# A nanobody against a Pseudomonas protein, edit by edit

A tryptophan sits on one of the target's strands, with an isoleucine, histidines and glutamates around it. The protein is glutathione S-transferase, N-terminal domain-containing protein 1, from Pseudomonas, and we may be looking at just one domain of it. Our binder is a nanobody. Every structure and effect here comes from computation, not experiment.

The target: MAHLIRISDVPRARWIALRDQLAADGWTLIRGGGLDHSWATLHRGEPVIEMQWDNWTEGEITYAQEQAGLIEAQLPEDIRALPKAP

The starting nanobody: QVQLQESGGGSVQPGGSLTLSCAASGYNVKPLFDGWFRQAPGKENEGVAAIFVLSGSITYADSVKGRFTISRDNAKDTVYLRMNSLKPEDTAIYYCASLARSLDTGVVDPYWGQGTQVTVSS

Predicted structure:
């Protein structure tokens, strides 16, 4: 069974800023979506992050627990401090 | 390494249907993302459908929701885009993309097909 880490309730502006900052930091970004929702994958070597946002649930960031050490070392502190989904 | 080959493009009248296929060849990889993207003349590339393997989510662009369906056949390593109720606005070159992890190195890389033309006109 794969264990996931989910960070939820990320406001749209912060979700966009995080996505763009990671891309500027050297993560490779693939993205899509529309007016009512947006999505992205980012990867850099081994780690991969899934990002989704929609008008109803705010932003979500998902990654595998097995990669949490690699990923969280590269996340801003304010993002790392957010509550994780159960 | 992974190679992606699209097929199924062509010309149809408005209201018609097409199914695109994206066959992957390669070994010792684990897919993490499968997607279809399109580019019409004079427009930016648009992600139309995606499968996110970690979360299990499937998403669509607003412009195709309810008309297009993405699916994956794991036994054939093939991703499909079933397109119904086609409109002239759907005319574009369609590309498949995959994000896959090497089982040998753990490194994640993106892969793109060469594209297949879909034309919707009367």
């Amino acid at each position: 069974m794969a264990h996931l880490i989910r960070i939820s309730d990320v406001p749209r502006a912060r979700w966009i800023a995080l996505r763009d900052q990671l891309a500027a930091d050297g993560w490779t970004l693939i993205r899509g979506g529309g007016l009512d929702h947006s999505w992205a994958t980012l990867h850099r070597g081994e780690p991969v992050i899934e990002m989704q946002w929609d008008n109803w649930t705010e932003g979500e960031i998902t990654y595998a627990q097995e990669q949490a050490g690699l990923i969280e070392a590269q996340l801003p502190e304010d993002i790392r401090a957010l509550p994780k989904a159960p | 390494q992974v190679q992606l080959q699209e097929s199924g493009g062509g010309s149809v009248q408005p209201g018609g249907s097409l199914t695109l296929s994206c066959a992957a060849s390669g070994y010792n990889v684990k897919p993490l993302f499968d997607g279809w993207f399109r580019q019409a003349p004079g427009k930016e590339n648009e992600g139309v459908a995606a499968i996110f393997v970690l979360s299990g989510s499937i998403t669509y662009a607003d412009s195709v929701k309810g008309r297009f369906t993405i699916s994956r056949d794991n036994a054939k390593d093939t991703v499909y885009l079933r397109m119904n109720s086609l409109k002239p606005e759907d005319t574009a070159i369609y590309y498949c993309a995959s994000l896959a992890r090497s089982l040998d190195t753990g490194v994640v890389d993106p892969y793109w097909g060469q594209g297949t033309q879909v034309t919707v006109s009367s």

Numbering is sequential along each chain, without any antibody scheme. Target residues are labelled as such, and all others belong to the binder. Each mutant is built on, and compared with, the best design so far, which we call the template.

## Tyrosine in place of Leu32

We begin in CDR1, where Leu32 rests against the target's Val48. With tyrosine here, predicted binding drops.

The ring still reaches that valine, but hydrogen bonds from Asp62 and Arg101 to the target's backbone are lost. The larger side chain may nudge the binder in this setting. We keep leucine.

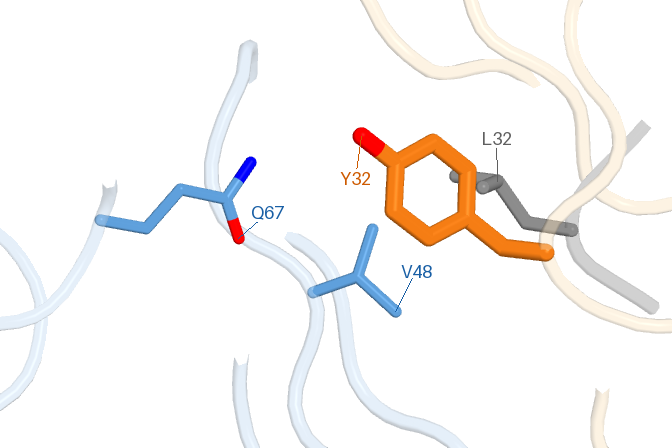
Tyrosine in place of Leu32 near target Val48 and Gln67, with the old side chain gray, the new one orange and target residues blue. Each close-up shows one of several predicted models, with close polar atoms joined by dashes; the text counts only contacts that most of the models share.

## Glutamate in place of Gly56, tyrosine in place of Asp109

Gly56, in CDR2, has no steady contact, and Asp109, in CDR3, only grazes the target's His43. After both edits, predicted affinity improves.

Neither new side chain holds a steady contact, so the contacts don't explain the gain. Both edits enter the template.

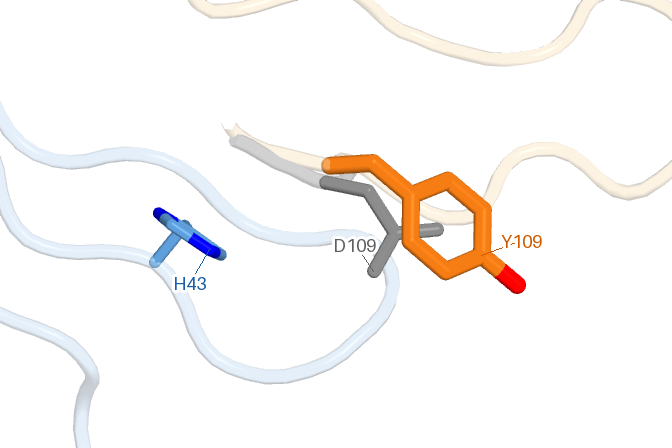
Tyrosine in place of Asp109, beside target His43.

## Valine in place of Phe33, phenylalanine in place of Leu99, proline in place of Gly106

Phe33 covers the target's Ile30, Trp39 and Thr41. Leu99 lies against target His43, and Gly106 brushes target Gly45 and Glu46. What happens to modelled binding is that it goes down.

The binder shifts. Val33 retains only target Trp39, Phe99 moves onto target Ile30 and Trp39, and Pro106 makes a backbone hydrogen bond to target His43. Framework Phe37 loses its packing, so the new arrangement probably covers the hydrophobic patch less well.

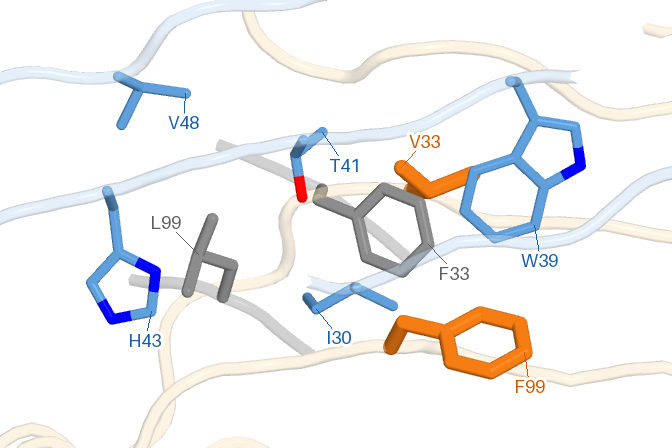
Valine in place of Phe33 and phenylalanine in place of Leu99, with target Ile30, Trp39, Thr41, His43 and Val48.

## Histidine in place of Phe52, glycine in place of Thr59, arginine in place of Thr105

In CDR2, Phe52 spans the target's Trp39, Thr41, Glu50 and Gln52, while Thr59 leans on target His37. Thr105 hardly reaches target Glu46. In the prediction, this mutant looks like a far worse binder than the template.

No reliable pose emerges. A more polar ring at 52 and a missing side chain at 59 could both weaken the packing, but we cannot separate the edits.

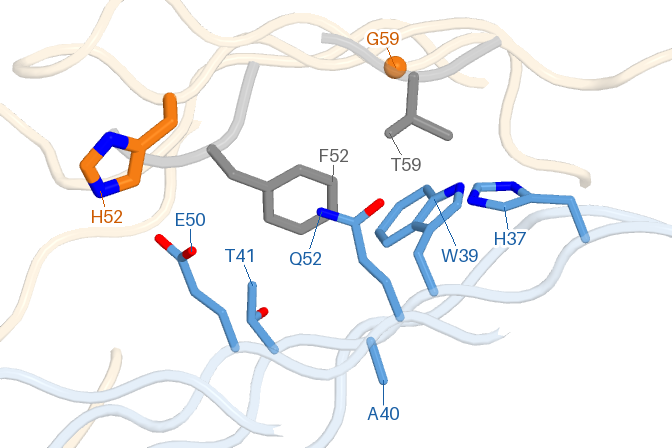
Histidine in place of Phe52 and glycine in place of Thr59, overlaid on the template's pose near target His37, Trp39, Glu50 and Gln52.

## Threonine in place of Pro110

Pro110, in CDR3, sits against the target's His43. We class this mutant as affinity-enhancing in the model.

Threonine hydrogen-bonds to that histidine and packs against target Ile30. Having both a hydroxyl and a methyl group, it plausibly suits a spot between polar and greasy neighbours. Tyr60 and Val108 also gain backbone hydrogen bonds, to target His37 and His43 respectively. This becomes the template.

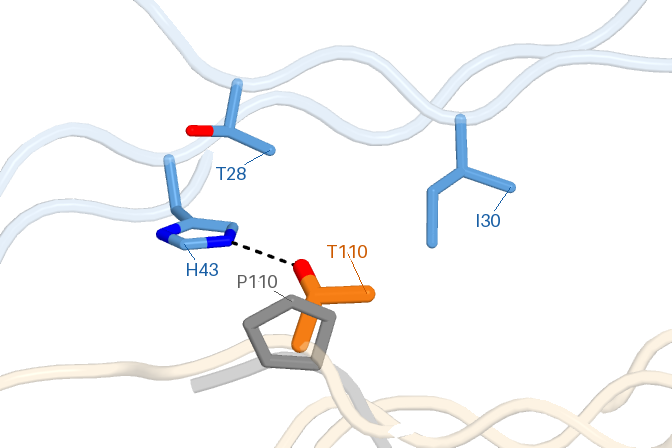
Threonine in place of Pro110, with target Thr28, Ile30 and His43.

## Alanine in place of Ser55, lysine in place of Val107

Ser55 hydrogen-bonds to the target's Glu50 through both backbone and side chain. Val107 lies over target Gly45. Given these edits, computed binding drops.

Lysine preserves the glycine contact, whereas alanine keeps only the backbone bond. We suspect the missing hydroxyl, though this pair cannot establish that.

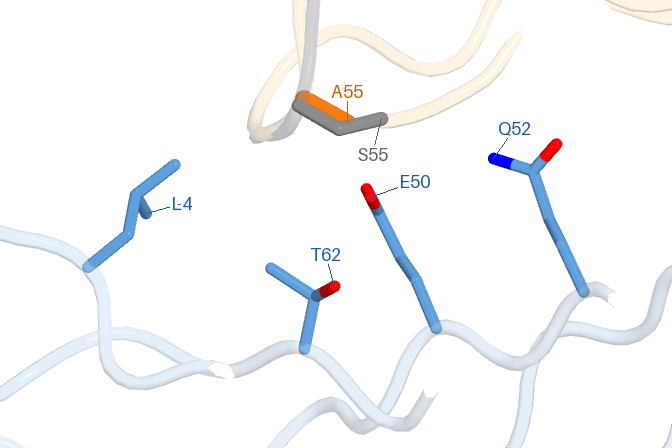
Alanine in place of Ser55, with target Leu4, Glu50, Gln52 and Thr62.

## Aspartate in place of Phe33, histidine in place of Leu54, lysine in place of Tyr109

Phe33 lies across the target's Ile30, Trp39 and Thr41. Leu54 touches target Leu4 and Glu50, bonding to the latter through its backbone, and Tyr109 skims target His43. Predicted affinity is greatly reduced.

The model cannot place this mutant with confidence. Burying a carboxylate on a hydrophobic patch is costly, so Asp33 is a likely contributor, although the other edits may matter too.

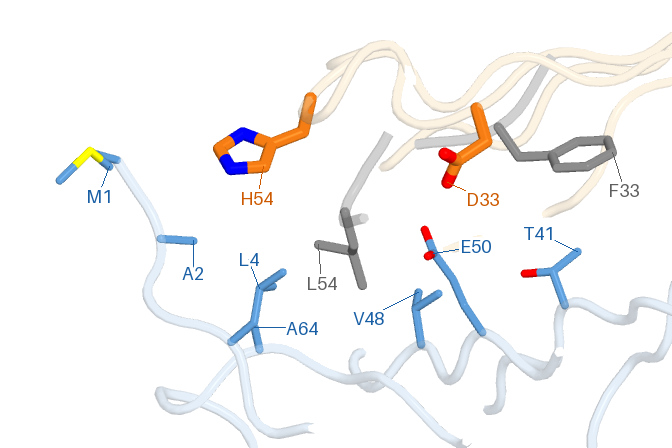
Histidine in place of Leu54 and aspartate in place of Phe33, overlaid on the template's pose near target Leu4, Thr41, Val48 and Glu50.

## Tyrosine in place of Leu32, serine in place of Thr59, alanine in place of Arg101

Leu32 now only brushes the target's Val48 and Glu50. Thr59 bonds to target His37 and packs on target Trp39, and Arg101 bonds to the backbone of target Glu46. Modelled binding stays about where it is.

Tyr32 meets target Val48, Ser59 keeps the tryptophan contact, and Ala101 makes no lasting contact. The lost hydrogen bonds may be dispensable, or offset by new packing. Notice that Tyr32 is tolerated in this company. The template stays.

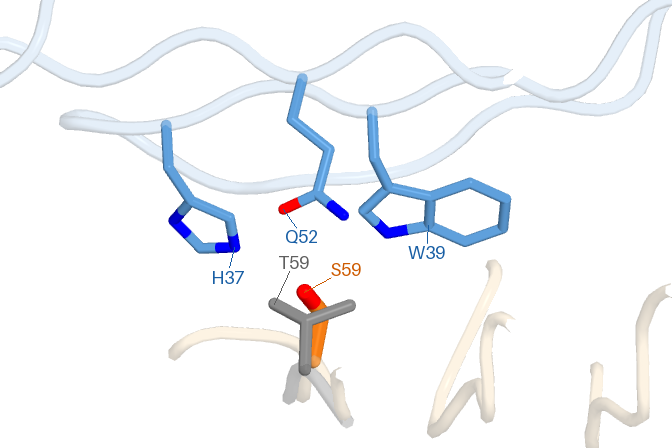
Serine in place of Thr59, with target His37, Trp39 and Gln52.

## Methionine in place of Leu54, asparagine in place of Tyr109

Leu54 rests on the target's Leu4 and Glu50, while Tyr109 is marginal at target His43. As computed, this mutant looks neither better nor worse than the template.

Methionine trades target Leu4 for Val48 and preserves the packing and backbone bond at target Glu50. Asn109 remains peripheral. One hydrophobic contact seems to substitute for another, and we carry neither edit forward.

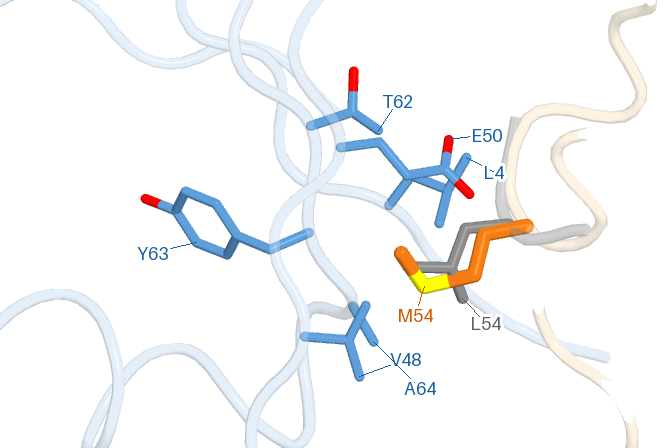
Methionine in place of Leu54, with target Leu4, Val48, Glu50 and Tyr63.

## Tryptophan in place of Ala50, threonine in place of Phe52

Ala50 and Phe52 both press on the target's Trp39, and Phe52 also reaches target Glu50. The predicted classification is strongly affinity-reducing.

Trp50 still contacts the target's tryptophan, but Thr52 reaches only the glutamate, and Tyr60 loses its backbone bond to target His37. Crowding at 50, a gap at 52, or both could be responsible.

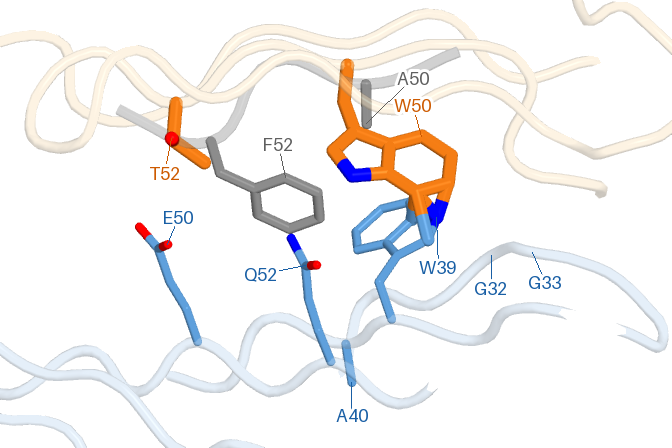
Threonine in place of Phe52 and tryptophan in place of Ala50, with target Gly33, Trp39, Glu50 and Gln52.

## Serine in place of Asp34, methionine in place of Phe52, isoleucine in place of Leu99

Asp34 has no lasting contact. Phe52 lies against the target's Trp39 and Glu50, and Leu99 against target Ile30 and His43. Given these edits, predicted binding rises.

Met52 keeps those partners and adds target Gln52, while Ile99 adds target Thr41. Ser34 stays out of contact, and Phe33 lets go of target Ile30. A flexible chain at 52 and a differently branched one at 99 may fit the surface more closely, though neither is tested alone. All three edits join the template.

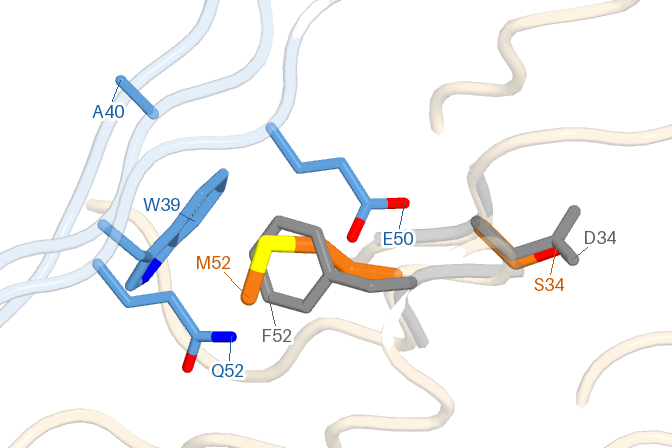
Methionine in place of Phe52 and serine in place of Asp34, with target Trp39, Ala40, Glu50 and Gln52.

## Valine in place of Leu54, leucine in place of Ile99

Leu54 contacts the target's Leu4 and Glu50, and Ile99 contacts target Ile30, Thr41 and His43. After these edits, expected affinity is reduced.

Val54 holds on to target Glu50 but exchanges target Leu4 for Thr62 and Tyr63. Leu99 gives up target Thr41. Shape appears to matter even among similar hydrophobic residues, though either edit could carry the cost.

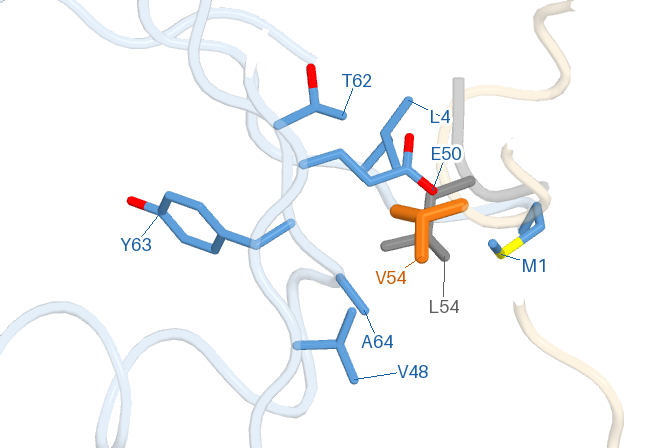
Valine in place of Leu54, with target Leu4, Glu50, Thr62 and Tyr63.

## Phenylalanine in place of Met52, tryptophan in place of Val108

Met52 touches the target's Trp39, Glu50 and Gln52. Val108 packs against target His43, Glu46 and Val48, with backbone bonds to target His43 and Gly45. Modelled binding goes down sharply.

Trp108 retains all of these and adds a bond to the backbone of target Glu46, which Arg101 loses. Phe52 misses target Gln52, and Tyr60 loses its backbone bond. Since earlier templates carry Phe52, the bulk at 108 is suspect, but the contacts don't fully explain so large a fall.

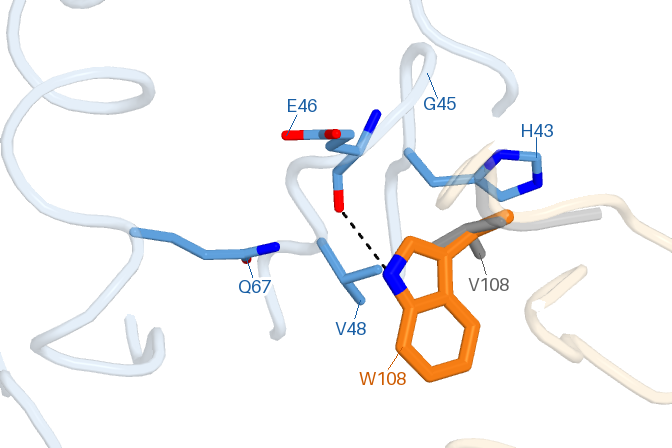
Tryptophan in place of Val108, with target His43, Gly45, Glu46, Val48 and Gln67.

## Leucine in place of Pro31, alanine in place of Ser55, lysine in place of Val107

Pro31 makes no steady contact. The Ser55 side chain now bonds to the target's Glu50 and Gln52, and Val107 covers target Gly45. This mutant looks like a worse binder than the template in the prediction.

Leu31 stays clear of the target, and Lys107 keeps the glycine contact. The visible loss is again the hydroxyl's bonding at 55.

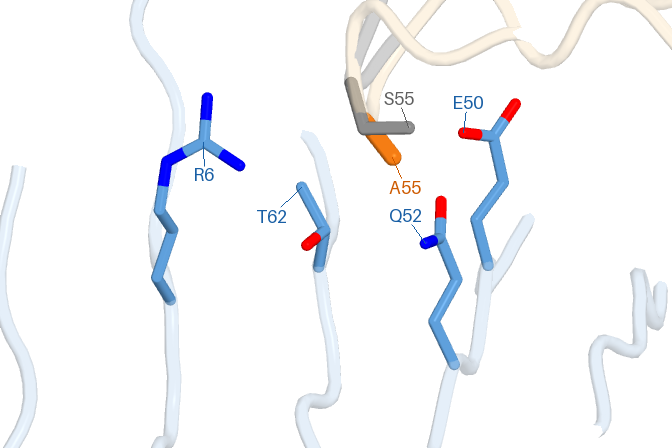
Alanine in place of Ser55, with target Arg6, Glu50, Gln52 and Thr62.

## Alanine in place of Ser55

Now we change only Ser55, whose hydroxyl engages the target's Glu50 and Gln52. The model classes this mutant as affinity-reducing.

Alanine keeps the backbone bond and packs against target Glu50, but a methyl group cannot replace a hydrogen-bond donor. This edit suffices for a predicted loss, which supports our suspicion about the hydroxyl. Serine stays.

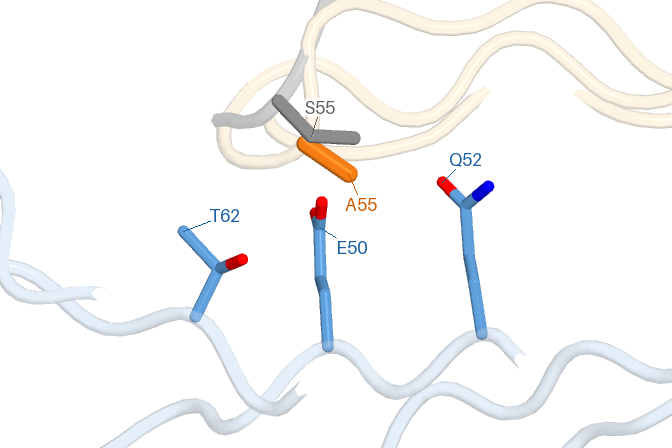
Alanine in place of Ser55, with target Glu50, Gln52 and Thr62.

## Tyrosine in place of Met52, Arg101 and Thr105

Met52 spans the target's Trp39, Glu50 and Gln52. Arg101 bonds to the backbone of target Glu46, a residue that Thr105 just grazes. With the three tyrosines, computed binding drops steeply.

Tyr52 bonds to the backbone of target Ala40, Tyr101 packs against target Glu46, and Tyr105 finds no steady partner. Meanwhile, Val53 and Ser55 lose their backbone bonds to target Glu50, and Leu54 leaves target Leu4. The longer side chain at 52 may displace CDR2, though it is not isolated here.

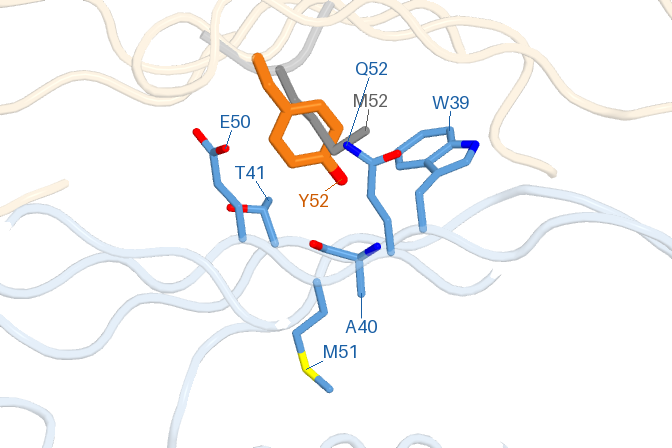
Tyrosine in place of Met52, with target Trp39, Ala40, Glu50 and Gln52.

## Tyrosine in place of Ser57, aspartate in place of Ile99, isoleucine in place of Thr105

Ser57 hydrogen-bonds to the target's Gln52, Ile99 nestles against target Ile30, Thr41 and His43, and Thr105 is marginal at target Glu46. Predicted affinity is much reduced.

We get no dependable pose. A buried charge at 99 or a bulky ring at 57 could plausibly disrupt the fit.

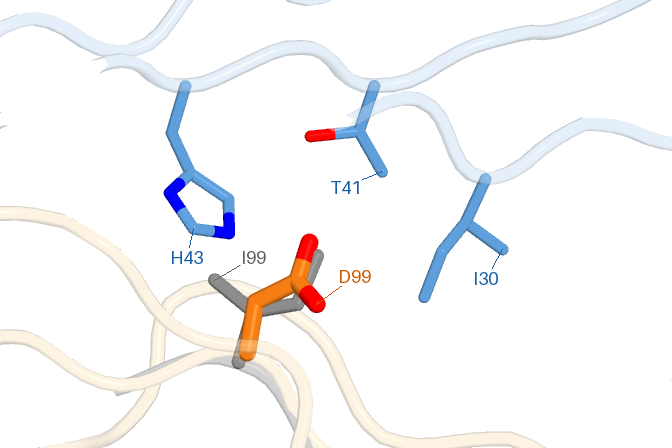
Aspartate in place of Ile99, overlaid on the template's pose near target Ile30, Thr41 and His43.

## The resulting design

The best design overall carries Ser34, Met52, Glu56, Ile99, Tyr109 and Thr110. It is predicted to bind far better than the starting nanobody, with a confidently modelled interface.

Its sequence: QVQLQESGGGSVQPGGSLTLSCAASGYNVKPLFSGWFRQAPGKENEGVAAIMVLSESITYADSVKGRFTISRDNAKDTVYLRMNSLKPEDTAIYYCASIARSLDTGVVYTYWGQGTQVTVSS

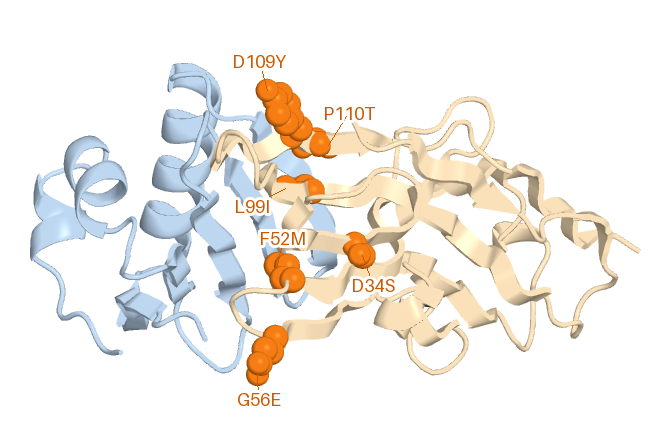
The whole final complex, with the target pale blue, the binder pale orange and side chains that differ from the start as orange spheres.

## What this target wants

The predictions favor hydrophobic cover over the target's Trp39 and Ile30, supplied by Phe33, Phe37, Ala50, Met52 and Ile99. Around the target's Glu50 and Gln52, they favor CDR2 backbone bonds, leucine or perhaps methionine at 54, and small hydrogen-bonding side chains at 55 and 57. At the target's His43, they favor threonine at 110, with Val108 bonding through its backbone alongside. The single edits at 55 and 110 give the clearest evidence for these preferences.

The predictions argue against removing the hydroxyl at 55. More tentatively, because these edits come in groups, they disfavor aspartate at 33 or 99, tryptophan at 50 or 108, and histidine, threonine or tyrosine at 52. Throughout, they favor side chains that fit while leaving the surrounding backbone bonds intact.